Q: A tyrosine on one strand of the target lies against phenylalanine and glutamine side chains from a 64-residue minibinder. The target is MliC, a membrane-bound inhibitor of c-type lysozyme, from Roseibium aggregatum.

Target: MEKINPALRQLFAVLGLFVMVTNAAAQSLSMICENPGREYQVTYTLGNREIIVNPDTEQTRYRVLAVEEAEGKLIVAAQTPNGGPAVRVHFRPYRKMEYFVDGQVFQTDGCY

Starting binder: MRERVRELKRLAAENPPAFRVLQKYLERFAESGMTPEDEAFVRRFFGQFFSKEQLSLLLEEAKQ

Backbone model:
């Protein structure tokens, strides 16, 4: 009759918990958007509640204010800190990026 | 100097809505005295529409 080491059982339990720790904070959605001057990636990080736009090495970060996820829609409203420019990011049903200043859209970029 | 003017004209024609908004910000900052924070904001936000080289040209113009 083989004996199972109690420390080995505890190690397996700990490893099992480690494996069950999900990457929920790492979940993200991305798409590619474009305008006449740039092509860029837009990333929605669900855990951090951010929209990140990184055309080159510098990033623009928008804090998510609201998410509309219903009836085939996924639309994220976000704004730069201190009440600066804002975006409405459409992932579904159509992909696009709307840019706002002073509550008015000034630029709409198609995405894919 | 003449290359700068041609580049500014190209920027204005390339994306008129984004360029008009950029001009409004630069005018406002120049009026109040452009800070390093203002410059950083312009580079980050308008980097979504214009290249780093283009923004440097515009910022240089706005400081003079």
């Amino acid at each position: 009759m083989e004996k199972i080491n109690p420390a080995l059982r505890q190690l397996f339990a700990v490893l099992g918990l480690f494996v069950m720790v999900t990457n929920a904070a790492a979940q993200s959605l991305s798409m590619i958007c474009e305008n006449p001057g740039r092509e860029y990636q837009v990333t929605y990080t669900l855990g951090n509640r951010e929209i990140i736009v990184n055309p080159d090495t510098e990033q623009t970060r928008y804090r998510v204010l609201a998410v509309e996820e219903a009836e085939g829609k996924l639309i994220v409203a976000a704004q730069t800190p201190n009440g600066g420019p804002a975006v409405r990011v459409h992932f579904r049903p159509y992909r696009k990026m709307e840019y706002f200043v002073d509550g008015q859209v000034f630029q709409t970029d198609g995405c894919y | 100097m003449r290359e700068r003017v041609r580049e500014l004209k190209r920027l204005a024609a390339e994306n008129p809505p984004a360029f008009r908004v950029l001009q409004k910000y630069l005018e406002r900052f120049a009026e109040s005295g452009m800070t390093p924070e203002d410059e950083a904001f312009v580079r980050r936000f308008f980097g979504q529409f214009f290249s780093k080289e283009q923004l440097s040209l515009l910022l240089e113009e706005a400081k003079q």

A: That is the target's Tyr99. All structures and binding effects here are computed, not measured. Mutated residues belong to the binder, and the residues they touch belong to the target. Each mutant is compared with the reference, the best design so far.

Q: Should I prioritize Val21 to Leu, Phe49 to Tyr and Ser51 to Glu? Val21 rests on Val101 and Phe106, Phe49 on Tyr99, Phe106 and Gln107, and Ser51 grazes Arg38.

A: No, predicted binding falls sharply. No reliable pose emerges, so the cause is unclear, though the larger side chains may crowd the aromatic patch.

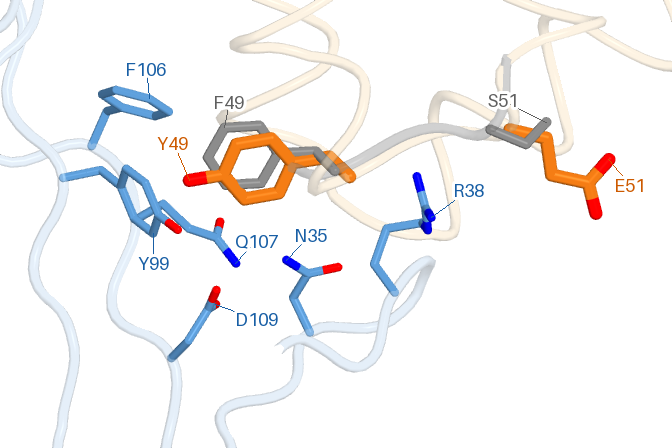
Phe49 to Tyr and Ser51 to Glu near Tyr99, Phe106 and Arg38, overlaid on the earlier pose, with old side chains gray, new ones orange and target residues blue. Only one of the repeated predictions is pictured each time, with dashes for its possible hydrogen bonds; the text goes by what most predictions agree on, which may be fewer bonds.

Q: Pro17 and Ala18, in helix 2, skim Phe106 and Gln107, and Arg44's backbone hydrogen-bonds to Thr60. Up, down or flat after Pro17 to Gly, Ala18 to Pro and Arg44 to Ser?

A: Predicted binding is up, and all three carry forward. Gly17 only brushes Phe106, but Pro18 settles against Phe106 and Gln107. Ser44 keeps the backbone bond and adds hydroxyl bonds to Thr60 and Gln59's backbone. Either gain could explain the improvement.

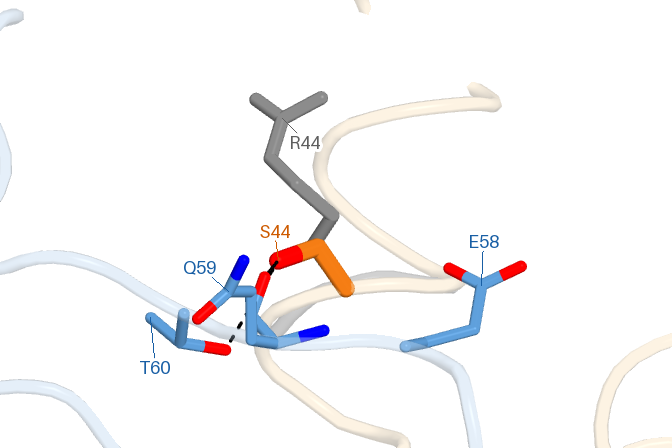
Arg44 to Ser beside Glu58, Gln59 and Thr60.

Q: Loop residue Asn15 leans on Pro36, Arg20 has no stable partner, and Ser44 bonds to Gln59 and Thr60. Do Asn15 to His, Arg20 to Leu and Ser44 to Asn hold the target more firmly?

A: No, far less firmly in the prediction, with no trustworthy pose. Losing the serine hydroxyl is one possible cause.

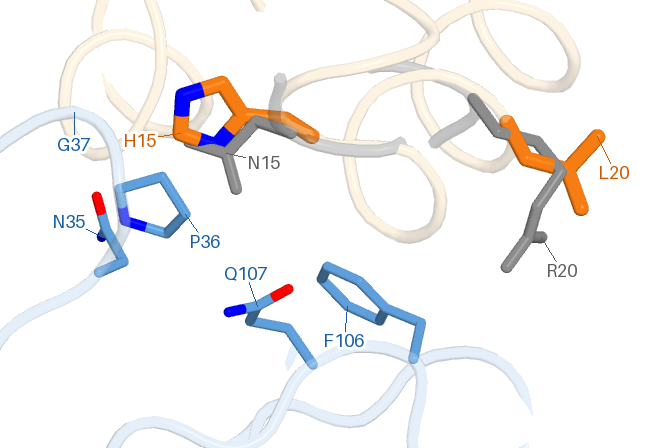
Asn15 to His and Arg20 to Leu, with Asn35, Pro36 and Phe106.

Q: Do Ser44 to Asn and Phe49 to Met make a weaker or stronger partner? These helix 3 residues meet Gln59 and Thr60, and Tyr99, Phe106 and Gln107, respectively.

A: Much weaker, as modelled. Asn44 retains only the backbone bond and Met49 loses Gln107, although the binder's Gln48 gains a bond to Thr60. A flexible chain probably replaces a flat ring poorly.

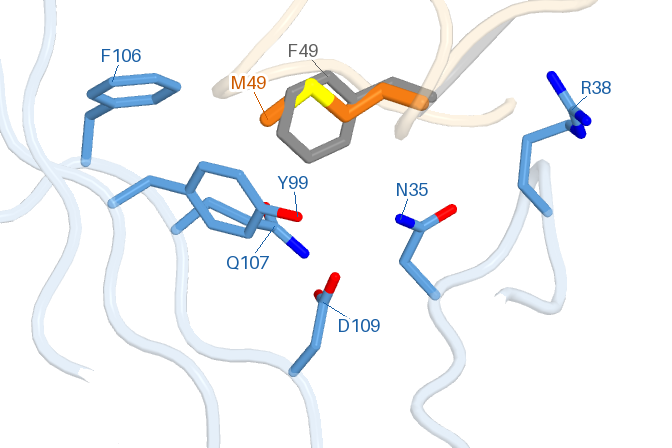
Phe49 to Met near Tyr99, Phe106 and Gln107.

Q: Val21 and Phe49 both lie against Phe106. Do Val21 to Ile and Phe49 to Leu disrupt association?

A: Yes, predicted association is badly disrupted, and placement is uncertain. Both stay hydrophobic, so shape seems to matter here.

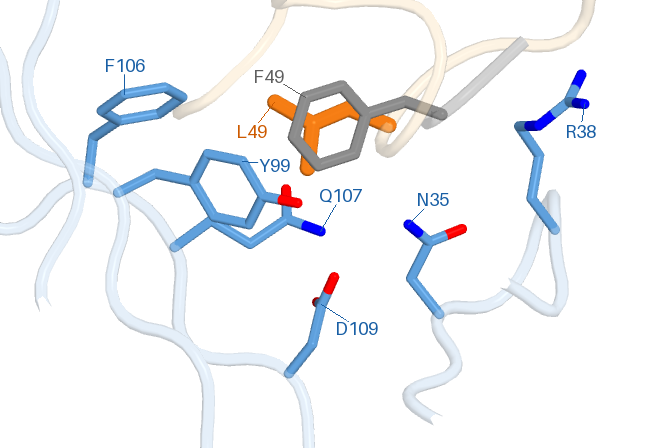
Phe49 to Leu near Tyr99, Phe106 and Gln107.

Q: Glu14 touches Pro36, Gly47's backbone bonds to Arg38, and Lys52 has no lasting contact. Would Glu14 to Tyr, Gly47 to Asp and Lys52 to Asn give a stronger or weaker candidate?

A: Weaker, the prediction suggests. Tyr14 stays on Pro36, Asn52 grazes Arg38, and Asp47 adds a salt bridge to Arg38. But the binder's Ser44 loses its hydroxyl bonds while Gln48 picks up Thr60, hinting that helix 3 shifts.

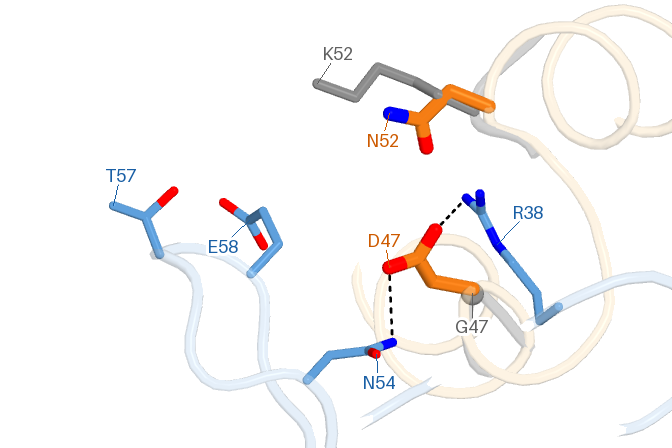
Gly47 to Asp and Lys52 to Asn near Arg38, Thr57 and Glu58.

Q: Phe41 covers Pro85, and Gly47 holds Arg38 through its backbone. Should I prioritize Phe41 to Ala with Gly47 to Arg?

A: No, expected binding falls. Ala41 leaves Pro85 and scarcely reaches Asn82. Arg47 forms salt bridges with Asp56 and Glu58 but approaches the positive Arg38, and the binder's Ser44 loses its hydroxyl bond to Thr60. These costs apparently outweigh the charge pairing.

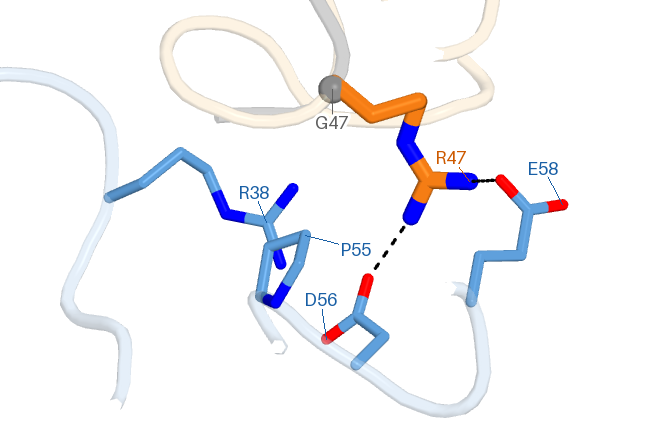
Gly47 to Arg among Arg38, Asp56 and Glu58.

Q: Up, down or flat after Arg20 to Gly and Gly47 to Glu? Of these, only Gly47 has a steady partner, Arg38.

A: Down, by prediction. Gly20 remains uninvolved. Glu47 meets Pro55 and bonds to Thr57 and Glu58's backbone, but nears the negative Asp56. The binder also loses Ser44's hydroxyl bonds and Phe50's backbone bond to Arg38. A side chain at 47 may unsettle its neighbours, and glycine may loosen helix 2.

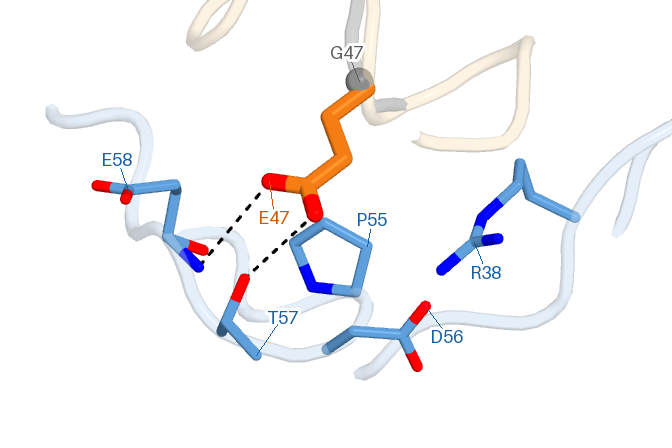
Gly47 to Glu near Pro55, Asp56, Thr57 and Glu58.

Q: Ser44 bonds to Gln59 and Thr60, and Gly47 to Arg38. Is the target bound more firmly after Ser44 to Asp and Gly47 to Met?

A: No, predicted binding is far less firm. Met47 adds packing against Glu58, but Asp44 keeps only its backbone bond. Like asparagine, aspartate seems unable to stand in for the short hydroxyl.

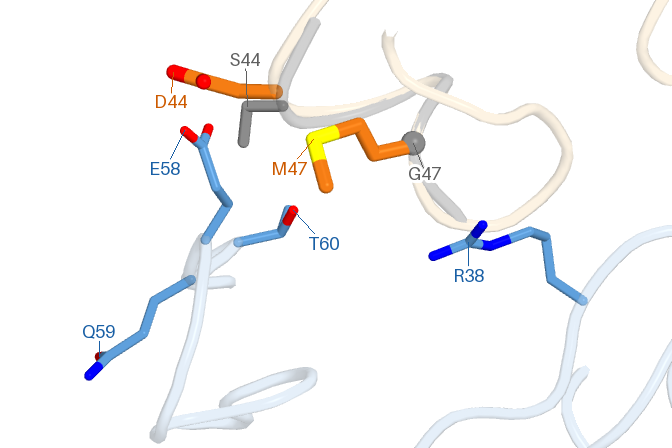
Gly47 to Met and Ser44 to Asp near Arg38, Glu58 and Thr60.

Q: Asn15 contacts Pro36, Pro18 contacts Phe106 and Gln107, and Gly47 contacts Arg38. Do Asn15 to Tyr, Pro18 to Phe and Gly47 to Tyr make a weaker or stronger partner?

A: A far weaker one is predicted, without a dependable pose. The rings may be too bulky for these spots.

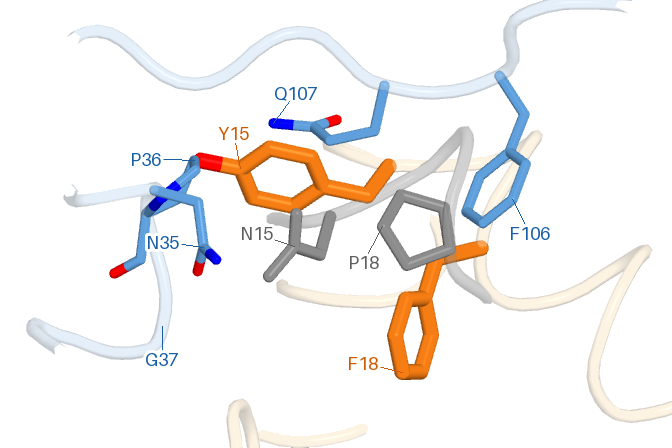
Asn15 to Tyr and Pro18 to Phe near Pro36 and Phe106, overlaid on the earlier pose.

Q: Do Phe41 to Ile, Ser44 to Phe and Phe45 to Trp disrupt association? Phe41 meets Pro85, Ser44 meets Gln59 and Thr60, and Phe45 nestles among Tyr62, Pro85, Tyr99 and Phe106.

A: Yes, severely in the model, which cannot place the binder confidently. Tryptophan may overfill the pocket, and Phe44 has no hydroxyl to offer.

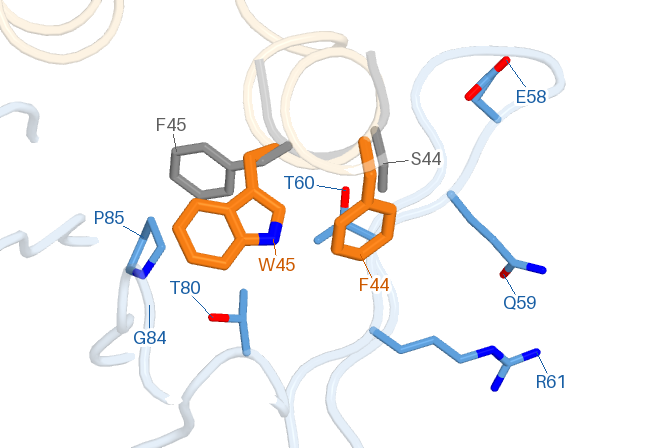
Phe45 to Trp and Ser44 to Phe near Thr60 and Pro85, overlaid on the earlier pose.

Q: Tyr25, in helix 2, lies on Pro85 and Val101, and Phe49 on Tyr99, Phe106 and Gln107. Would Tyr25 to Leu with Phe49 to Leu be a stronger or weaker candidate?

A: Much weaker, by prediction, with no settled pose. Leucines plausibly cover less of this surface than rings do.

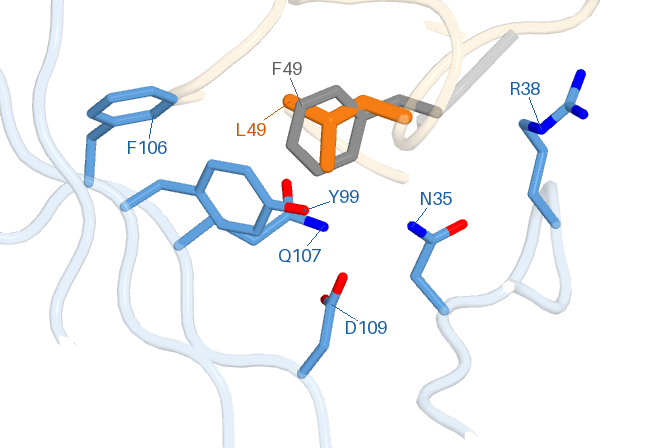
Phe49 to Leu beside Tyr99, Phe106 and Gln107.

Q: Should I prioritize Pro18 to Leu, Tyr25 to His and Arg43 to His? Pro18 touches Phe106 and Gln107, Tyr25 touches Pro85 and Val101, and Arg43 brushes Glu58.

A: No, computed binding drops steeply and the pose is unreliable. The smaller, more polar histidine may suit Pro85 and Val101 poorly.

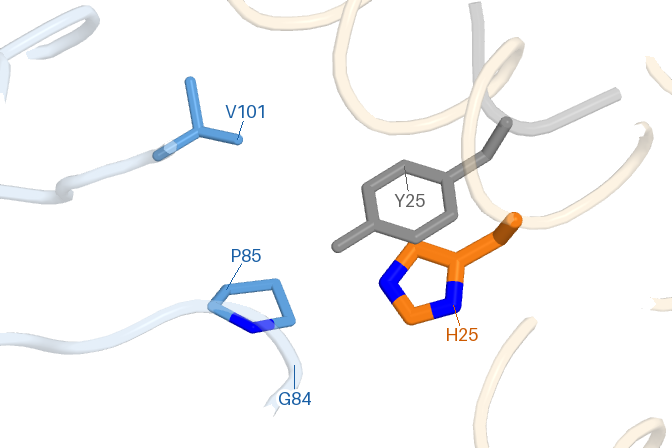
Tyr25 to His near Gly84, Pro85 and Val101.

Q: Phe41 rests on Pro85, Arg43 skims Glu58, and Phe50's backbone bonds to Arg38. Up, down or flat after Phe41 to Gln, Arg43 to Asn and Phe50 to Tyr?

A: Far down, as predicted. Tyr50 preserves the bond, Asn43 drifts out of contact, and Gln41 merely grazes Asn82. Losing the packing on Pro85 probably contributes, as with alanine.

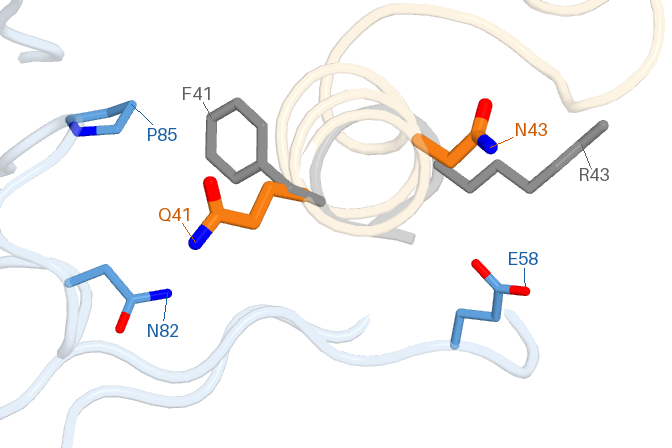
Phe41 to Gln and Arg43 to Asn near Glu58, Asn82 and Pro85.

Q: Do Asn15 to Leu, Ser44 to Glu and Phe49 to Leu hold the target more firmly? The originals meet Pro36, the Thr60 region and the Tyr99 patch, respectively.

A: No, the modelled hold is far looser, with no credible pose. Losing both hydroxyl and ring is a likely explanation.

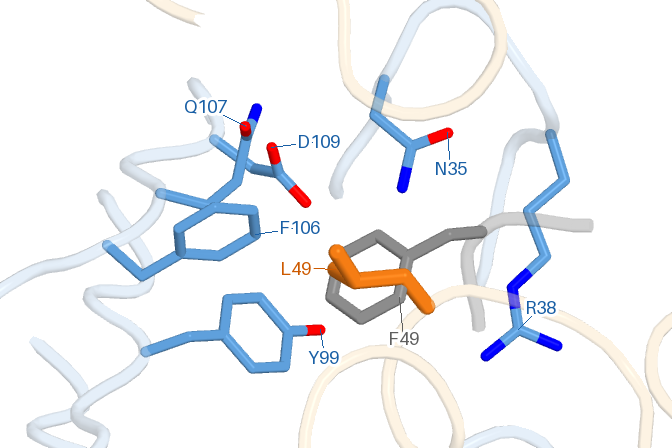
Phe49 to Leu with Tyr99, Phe106 and Gln107.

Q: Glu14 leans on Pro36, and Tyr25 on Pro85 and Val101. Do Glu14 to Gln and Tyr25 to Ser make a weaker or stronger partner?

A: Weaker, it appears from the prediction. Gln14 keeps Pro36 while Ser25 reaches nothing consistently, making the missing ring the likelier cause.

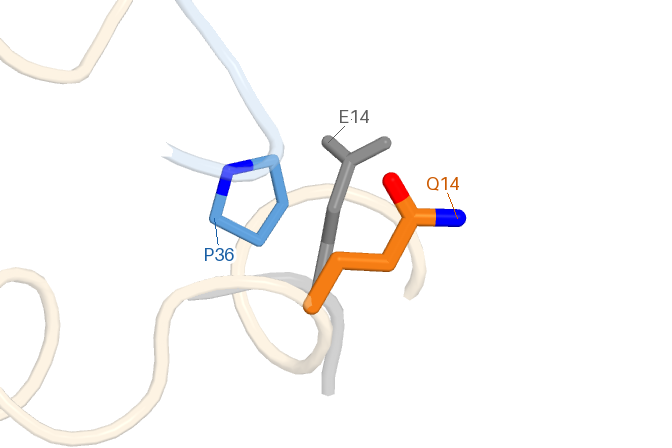
Glu14 to Gln beside Pro36.

Q: Do Tyr25 to Asn and Gln48 to Glu disrupt association? Tyr25 covers Pro85 and Val101. Gln48 packs against Val53, Thr60 and Tyr99, and bonds to Tyr62, Tyr99 and, through its backbone, Asn35.

A: Yes, the predicted disruption is large. Asn25 loses contact. Glu48 keeps the bonds and adds Thr60, but packs only against Val53. The binder's Asn15 also releases Pro36, and Phe50 releases Arg38. Burying a charge may be costly, on top of losing the ring.

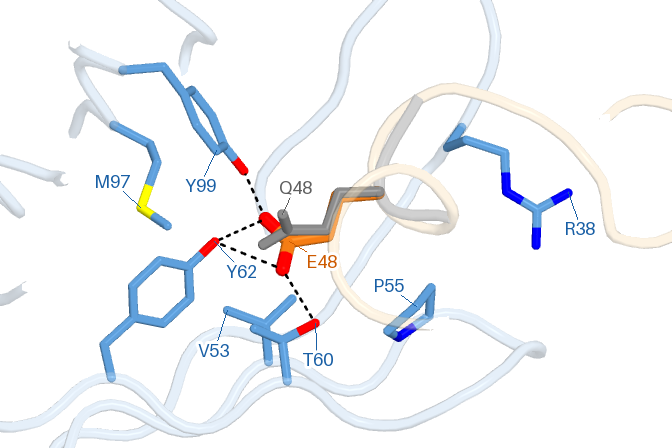
Gln48 to Glu among Val53, Thr60, Tyr62 and Tyr99.

Q: Glu14, in helix 1, touches Pro36, while Leu58, in helix 4, has no regular partner. Would Glu14 to Leu with Leu58 to Met be a stronger or weaker candidate?

A: Stronger in the prediction, so this becomes the reference. Leu14 stays on Pro36 and Met58 makes no steady contact. Leucine plausibly suits proline's nonpolar ring better than glutamate, though an indirect effect of Met58 remains possible.

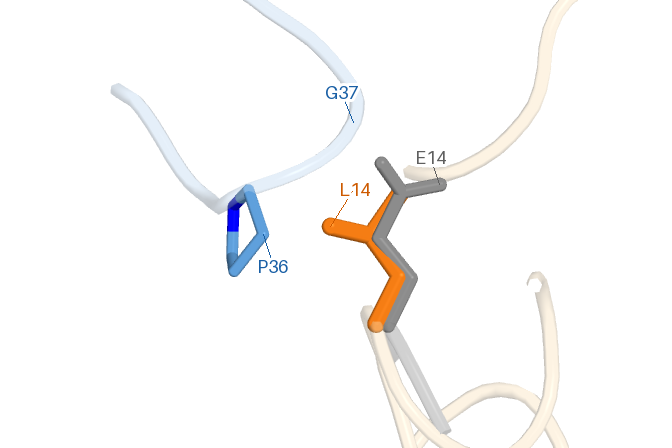
Glu14 to Leu beside Pro36 and Gly37.

Q: Asn15 now bonds to Asn35 as well as touching Pro36, and Ser51 brushes Arg38. Should I prioritize Asn15 to Met with Ser51 to Thr?

A: No particular reason; predicted binding is about unchanged, and the reference stays. Met15 trades the bond for packing against Asn35, and Thr51 still brushes Arg38. The binder's Leu11 gains Pro36 and Gly37 while Tyr25 loses Val101, so the changes may cancel.

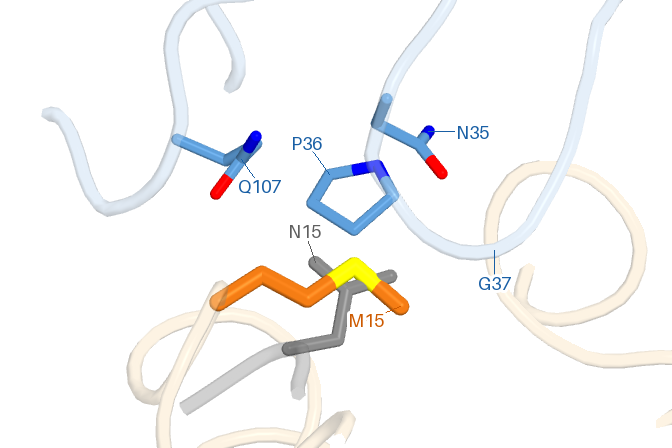
Asn15 to Met near Asn35, Pro36 and Gly37.

Q: Which design is best overall?

A: The one combining Glu14 to Leu, Pro17 to Gly, Ala18 to Pro, Arg44 to Ser and Leu58 to Met. Its predicted binding is far better than the starting binder's, with a confidently modelled interface.

Final binder: MRERVRELKRLAALNPGPFRVLQKYLERFAESGMTPEDEAFVRSFFGQFFSKEQLSLMLEEAKQ

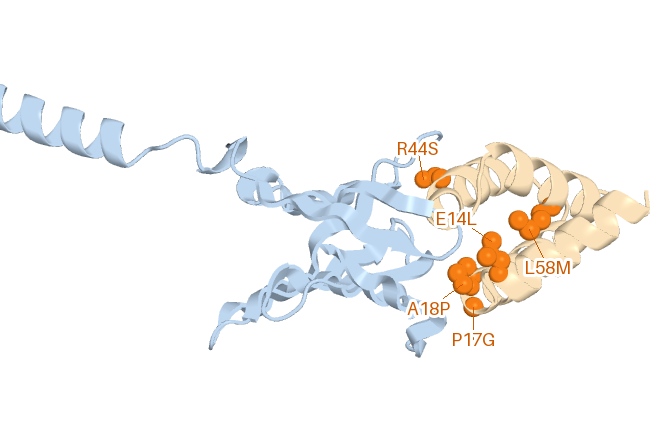
The final complex, with the target pale blue, the binder pale orange and side chains that differ from the start as orange spheres.

Q: What does this target want from a binder?

A: The predictions favor the binder's Phe45 and Phe49 against the target's Tyr99 and Phe106, flanked by compact Pro18 and Val21, with the rings of Tyr25 and Phe41 over the target's Pro85. They favor neutral Gln48 bonding to the target's Tyr62 and Tyr99, a small hydroxyl at 44 for Gln59 and Thr60, and leucine at 14 for Pro36. Glycine suits 47, whose backbone joins Phe50's in holding the target's Arg38, while 15 tolerates asparagine or methionine.

They disfavor replacing those rings, charging 48, enlarging 44 or adding a side chain at 47, even one that makes salt bridges. Since every mutant combines mutations, each preference is an inference.